Side-chain substitutions in a nanobody against BolA

The target is the stress-induced morphogen BolA from Pseudomonadota.

Target sequence: MVITVHELEKIIKQSFPDSDIEINDLVGDSDHYHLKIISKYFLGKTKVEQHKMVYKALEGQSIHALQLETSA

Starting nanobody, numbered sequentially along the chain: QVQLVESGGALVQPGGSLRLSCAASGFTGDIIDDRWYRQAPGKEREWVAGINLILDSPSYEDSVEGRFTISRDDARNTVYLQMNSLKPEDTAVYYCAATEDLGGYSSKSYWGQGTQVTVSS

In silico complex, binder last:
Amino acid sequence: MVITVHELEKIIKQSFPDSDIEINDLVGDSDHYHLKIISKYFLGKTKVEQHKMVYKALEGQSIHALQLETSA
Amino acid sequence: QVQLVESGGALVQPGGSLRLSCAASGFTGDIIDDRWYRQAPGKEREWVAGINLILDSPSYEDSVEGRFTISRDDARNTVYLQMNSLKPEDTAVYYCAATEDLGGYSSKSYWGQGTQVTVSS
């Protein structure tokens, strides 16, 4: 049920195999994360499109709060 | 044993075209993505293009956008890079990479040995 930093990293890495990922558990509760993803798959995409790609990768996961930073 | 084999590199005049191929074999899991990189002498390897089968979108480095096209033939398990309007700065060894889904959110990336592209007058 609770997703760990390691599990979150694995899920993101599967959808963005080229990526550099930084994950912080904002309050240490495994429920509030700051996720920074650098991936070349974001090239040519708007920030909205980039974030949609990340939410698609996390489909089916229970994350209460997620701050996203995406860049190419 | 997983193997990626690039082919199609050649010497070509500026403005010319080449099509690179990357034939994959030995995968037991699904392929997640296919990527092309290049490395010029004295430079770091750089991303050129990628096609992501999960995200359903190709991506290109700015310097090749509009000139290069990545595509995939699923029946042959082969990825192509069509390179048009070639410039001397495109001279490099081109490498393909692919990521295999191993199940359980586990994956592994593989690399080819490279194919030389030279664009010279």

All structures here are computed models, and the binding outcomes are predictions drawn from them, not measurements.

If the binder undergoes p.Asp33Glu + p.Tyr105Phe, its complex with BolA is predicted to form less readily, so the starting design stands. Asp33 in CDR1 lies against target Pro17 and Tyr41 and hydrogen-bonds to the latter, while Tyr105 in CDR3 covers target Lys10 and Ile11. The variant cannot be placed reliably, but a longer acid or a missing hydroxyl may disturb this fit.

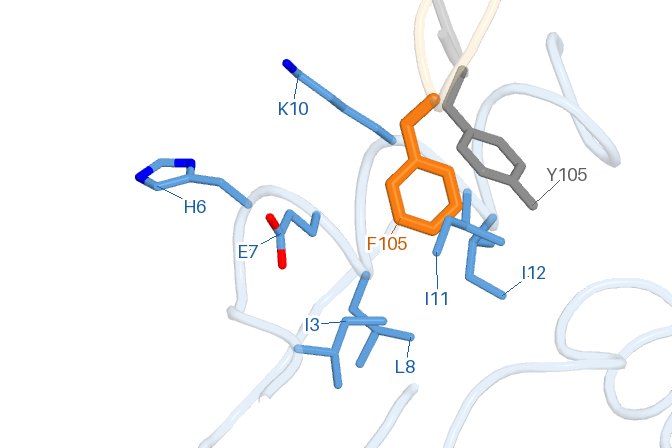
The p.Tyr105Phe substitution is overlaid on the earlier pose near target Lys10 and Ile11, with the old side chain gray, the new one orange and target residues blue. These views use one predicted model apiece and draw its polar contacts as dashes; the text counts only contacts that most of the models share.

When p.Asp34Glu + p.Arg35Tyr + p.Asn52Asp is introduced, the predicted complex is far weaker and its geometry uncertain. Binder Asp34 and Arg35 only graze BolA, whereas Asn52 in CDR2 hydrogen-bonds to the target's Ser15 backbone and touches its Tyr41. Aspartate keeps the shape of asparagine but trades a hydrogen-bond donor for a charge, a plausible source of the loss.

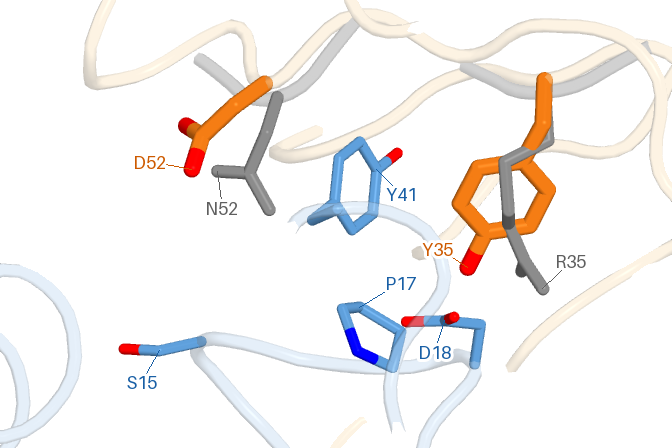
An overlay on the earlier pose shows p.Asn52Asp + p.Arg35Tyr beside target Ser15, Pro17, Asp18 and Tyr41.

Computationally, the binder carrying p.Leu55Val + p.Ser59Pro binds less favorably than the starting design. In CDR2, Leu55 meets target Phe16 and Met53, and Ser59 hydrogen-bonds to target Lys45 and the Tyr41 backbone. The new contacts are unclear, though valine has less reach and proline lacks both a hydroxyl and a backbone NH.

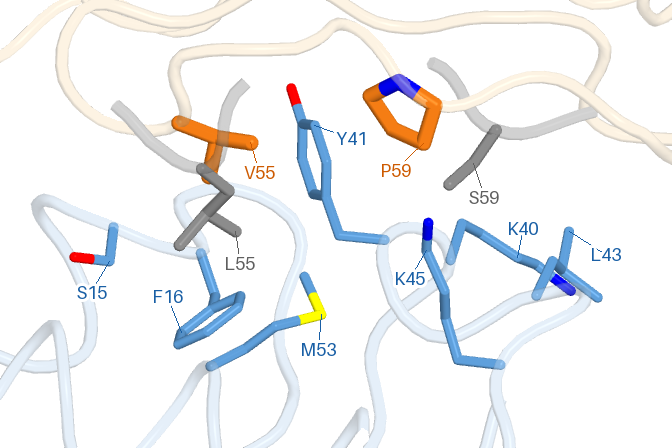
The p.Ser59Pro + p.Leu55Val pair appears with target Phe16, Tyr41, Lys45 and Met53.

With p.Ser107Leu + p.Ser109Thr, the complex is expected to form more readily, and this becomes the best design so far. In CDR3, Ser107 merely brushes target Gln14, but leucine rests against target Lys13, whose long side chain offers some hydrocarbon surface. Binder position 109 makes no lasting contact either way, so leucine is the likelier contributor, although the step does not separate them.

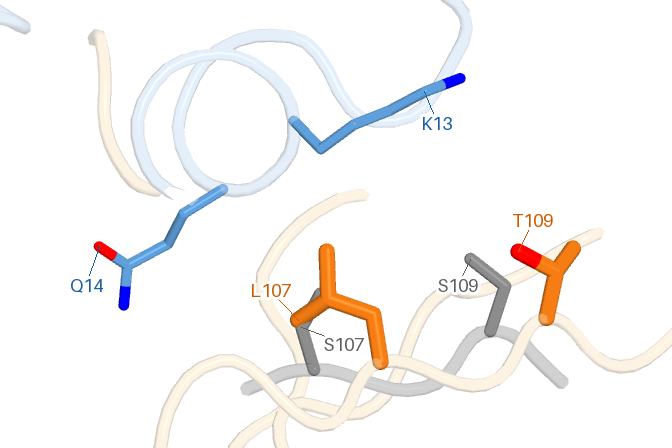
The p.Ser107Leu + p.Ser109Thr pair appears with target Lys13 and Gln14.

When p.Asp33Tyr + p.Leu55Ile + p.Leu107Asn is introduced into that design, the modelled complex is much weaker, and the substitutions are dropped. No dependable arrangement emerges. A bulky ring may not fit where binder Asp33 bonds to target Tyr41, but the simultaneous replacement of both leucines leaves the cause open.

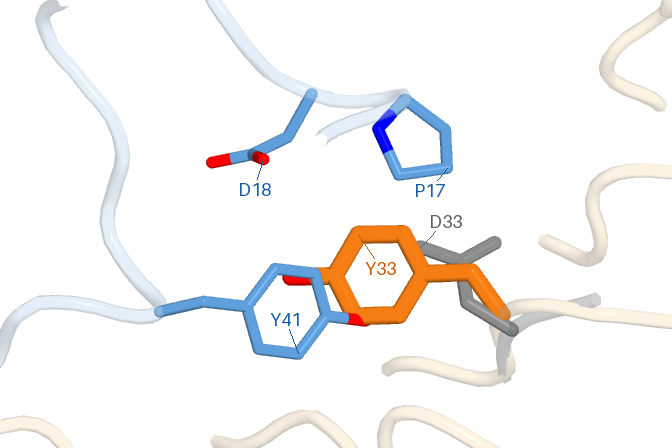
An overlay on the earlier pose shows p.Asp33Tyr near target Pro17, Asp18 and Tyr41.

Computationally, the binder carrying p.Pro58Thr + p.Ser59Thr binds more favorably than the best design so far and replaces it. Position 58 loses its slight touch on target Lys45. Thr59 gives up serine's bond to the target's Tyr41 backbone but contacts both Tyr41 and Leu43, perhaps helped by its extra methyl group. Nearby, the binder's Ile51 backbone gains a hydrogen bond to target Tyr41, Leu55 reaches target Ser15, and Ser57 loses its bond to target Lys45. The benefit may therefore come from a resettling of CDR2.

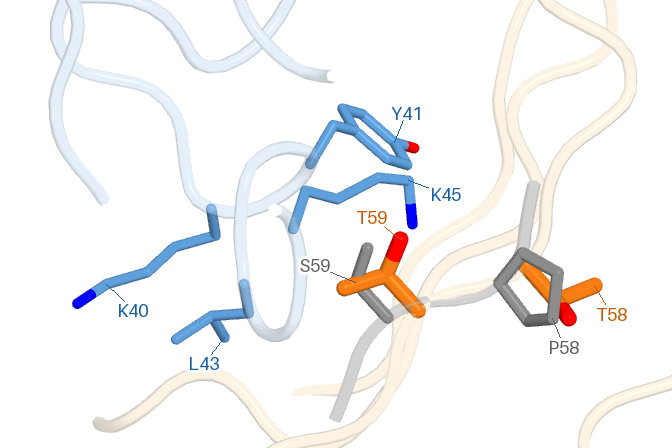
The p.Ser59Thr + p.Pro58Thr pair appears with target Lys40, Tyr41, Leu43 and Lys45.

If this binder undergoes p.Ile51Val + p.Leu107Glu, the complex is predicted to form far less readily. Ile51 bonds to target Tyr41 through its backbone, which valine retains, while Leu107 now lies against target Lys13 and Gln14. Glutamate might seem a natural partner for the lysine, but stripping water from its charge could cost more than pairing returns. The model is too uncertain to tell.

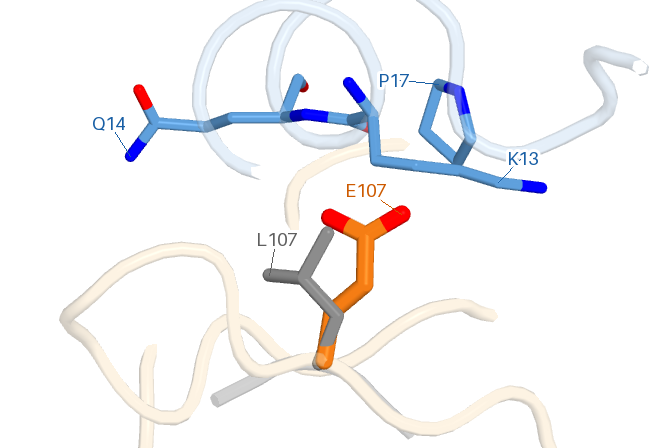
An overlay on the earlier pose shows p.Leu107Glu near target Lys13, Gln14 and Pro17.

When p.Asp34Ile + p.Leu55Gln is introduced, the computed complex is far weaker. Binder position 34 still only grazes target Tyr41. Leu55 touches target Ser15 and Phe16, whereas glutamine meets Phe16 and Met53, nonpolar neighbors that probably suit its amide poorly. Binder Trp47 also loses contact with target Asp18, and the bond from Ile51 to target Tyr41 disappears.

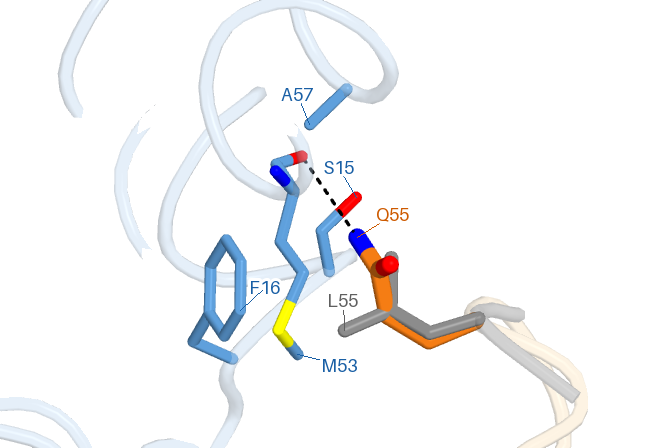
The p.Leu55Gln substitution appears with target Ser15, Phe16 and Met53.

Computationally, the binder carrying p.Thr59Leu + p.Asp101Phe binds far less favorably than the best design so far, with no trustworthy placement. Leucine may crowd the site where Thr59 meets target Tyr41 and Leu43. In CDR3, a phenylalanine ring cannot reproduce the hydrogen bond between Asp101 and target Gln14.

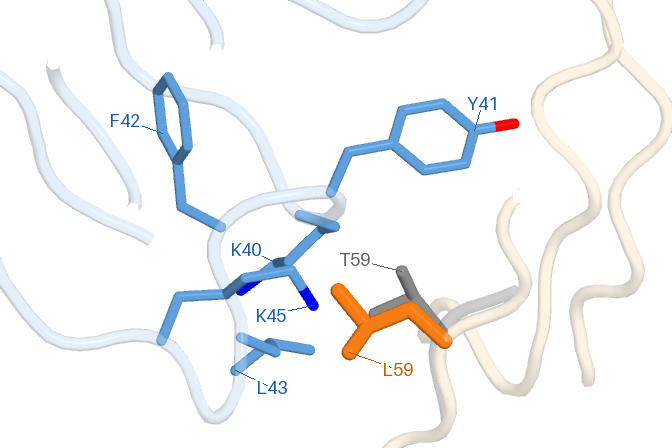
An overlay on the earlier pose shows p.Thr59Leu near target Tyr41, Leu43 and Lys45.

If the binder undergoes p.Ile32Thr + p.Asp33Arg + p.Thr99Met, the complex is expected to form much less readily. The original residues all touch target Pro17, so this step reshapes the surface around that ring. The new geometry is unresolved, but a long, positive arginine seems a poor replacement for the short acid bonded to target Tyr41.

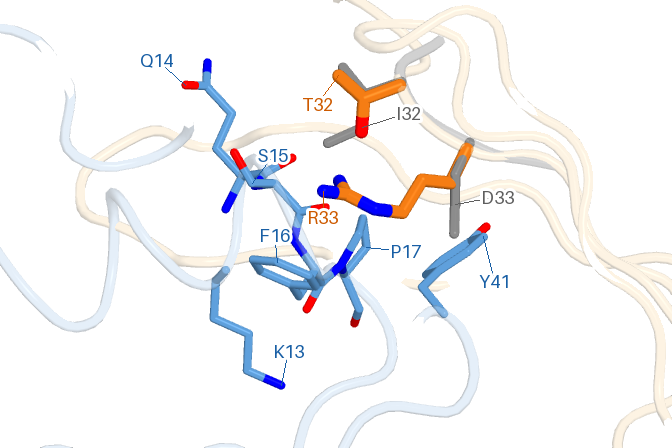
An overlay on the earlier pose shows p.Asp33Arg + p.Ile32Thr near target Gln14, Pro17 and Tyr41.

When p.Asp33Phe + p.Asn52Trp + p.Leu55Ser is introduced, the predicted complex is far weaker and poorly defined. Large rings replace the compact groups that hydrogen-bond to target Tyr41 and the Ser15 backbone, and serine offers target Phe16 little nonpolar surface. Crowding, broken bonds and lost packing could all contribute.

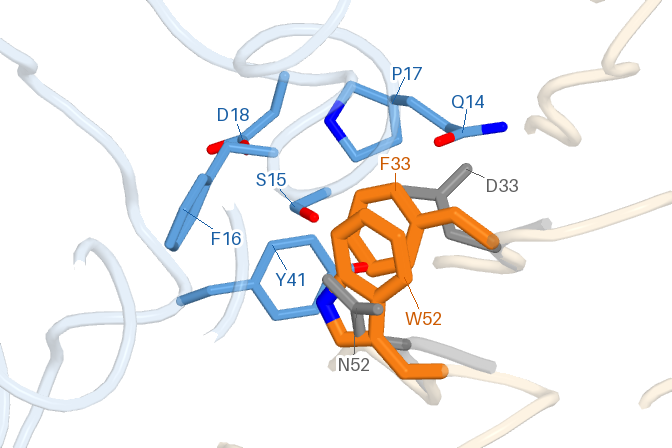
An overlay on the earlier pose shows p.Asn52Trp + p.Asp33Phe near target Ser15, Pro17 and Tyr41.

Computationally, the binder carrying p.Ile54Tyr + p.Leu55Glu binds much less favorably than the best design so far. Ile54 and Leu55 together cover target Gln14, Ser15 and Phe16. With no reliable model of the variant, one can only infer that this patch prefers aliphatic side chains to a larger ring or a charge.

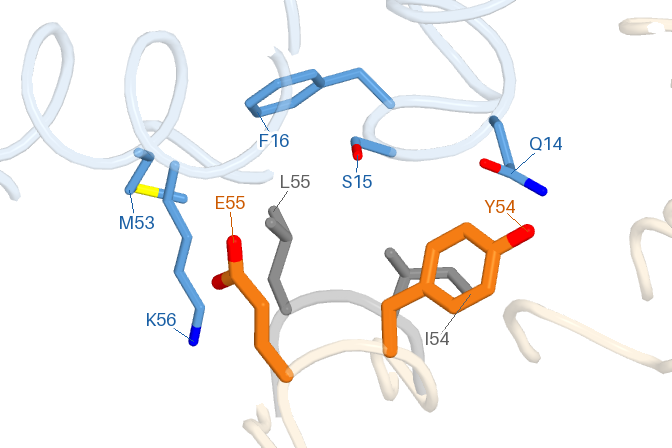
An overlay on the earlier pose shows p.Leu55Glu + p.Ile54Tyr near target Gln14, Ser15, Phe16 and Met53.

With p.Ile32Phe + p.Thr59Gln + p.Tyr105Trp, the complex is predicted to form far less readily. Each substitution enlarges a residue already in contact: Ile32 with target Gln14 and Pro17, Thr59 with target Tyr41 and Leu43, and Tyr105 with target Lys10, Ile11 and Gln14. Overfilling is plausible, though the new contacts cannot be established.

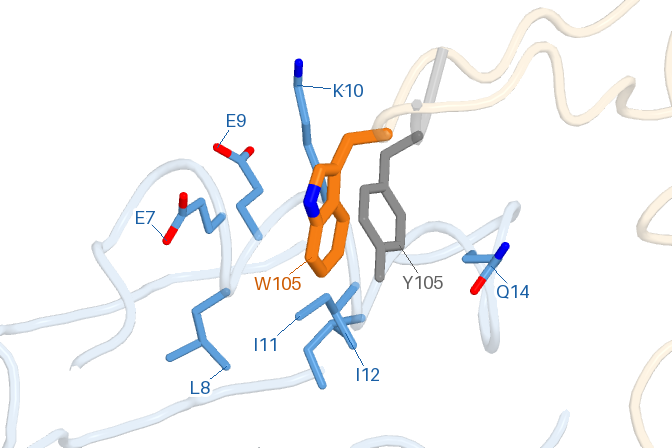
An overlay on the earlier pose shows p.Tyr105Trp near target Lys10, Ile11 and Gln14.

When p.Thr59Ser + p.Ser106Tyr + p.Leu107Asn is introduced, the modelled complex is tighter, and all three substitutions are carried forward. Ser106 has no stable partner, but tyrosine reaches far enough to hydrogen-bond to target Lys10. Asn107 exchanges leucine's packing for hydrogen bonds to target Gln14 and the Lys13 backbone, suggesting that its earlier poor showing owed more to the accompanying substitutions. Ser59 stays against target Tyr41 and bonds to the target's Lys40 backbone. The binder's Thr58 backbone gains a bond to target Lys45, while Ile51 loses its bond to target Tyr41. Better polar pairing may explain the gain, but no single substitution can be credited.

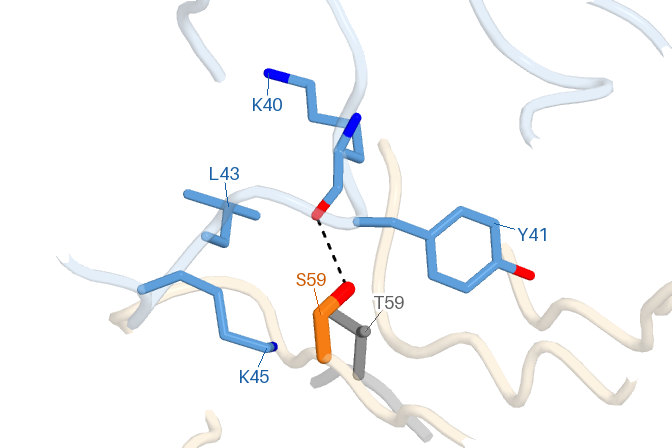
The p.Thr59Ser substitution appears with target Lys40, Tyr41, Leu43 and Lys45.

Computationally, the binder carrying p.Ser57Arg + p.Thr58Trp binds far less favorably than this new best design and finds no convincing position. Ser57 only skims target Tyr41, Lys45 and Met53. Arginine there could repel Lys45, and tryptophan could displace the backbone through which binder position 58 bonds to that lysine.

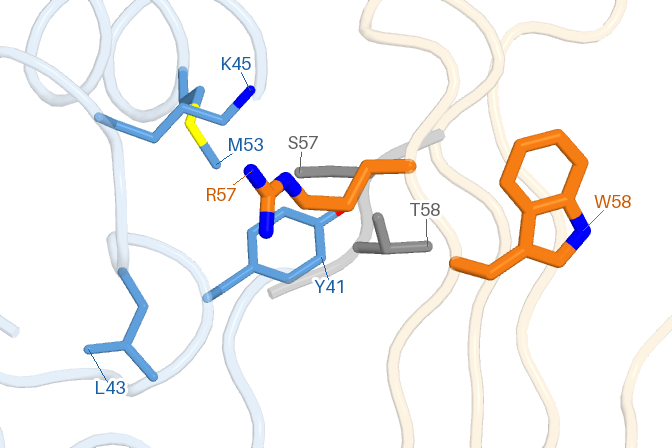
The p.Ser57Arg + p.Thr58Trp pair appears with target Tyr41, Leu43, Lys45 and Met53.

If the binder undergoes p.Ser59Lys + p.Tyr105Trp, the complex is expected to form much less readily. Lys59 contacts target Tyr41 and Leu43 and bonds to the backbone of Leu43 instead of Lys40, but brings its positive charge close to target Lys45. Trp105 keeps target Lys10 and Ile11 while trading Gln14 for Glu7. Binder Trp47 shifts from target Asp18 and Tyr41 to Leu43, Leu55 gains target Tyr41, and Thr58 loses its bond to target Lys45. Repulsion and rearrangement probably outweigh the new contacts.

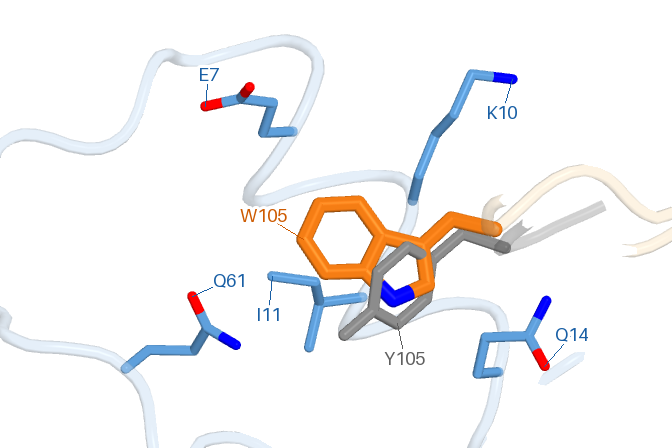
The p.Tyr105Trp substitution appears with target Glu7, Lys10, Ile11 and Gln14.

The best design overall differs from the start by p.Pro58Thr + p.Ser106Tyr + p.Ser107Asn + p.Ser109Thr. It is predicted to bind far better than the start, with moderate confidence in the modelled interface.

Final sequence: QVQLVESGGALVQPGGSLRLSCAASGFTGDIIDDRWYRQAPGKEREWVAGINLILDSTSYEDSVEGRFTISRDDARNTVYLQMNSLKPEDTAVYYCAATEDLGGYYNKTYWGQGTQVTVSS

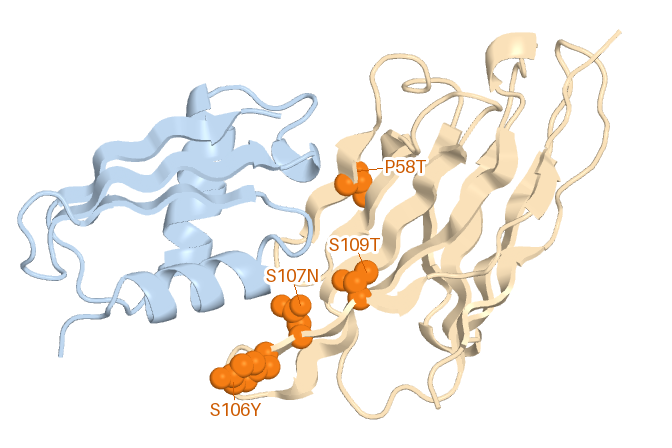
The whole final complex shows BolA in pale blue and the binder in pale orange, with side chains that differ from the start as orange spheres.

The predictions favor a binder that surrounds target Pro17 and Tyr41 with compact polar residues, namely Asp33, Asn52, Thr99 and serine or threonine at 59, backed by nonpolar packing from Ile32 and framework Trp47. They favor aliphatic Ile54 and Leu55 over target Ser15 and Phe16, and a Thr58 backbone within reach of target Lys45. Along the target helix from Lys10 to Gln14, they favor Tyr105 for packing and Asp101, Tyr106 and Asn107 for hydrogen bonds.

Because the substitutions come in groups, the cautions are inferences. The predictions disfavor larger residues at binder positions 33, 52 and 59, polar or charged ones at 55, tryptophan at 105, glutamate at 107, and positive charge near target Lys45.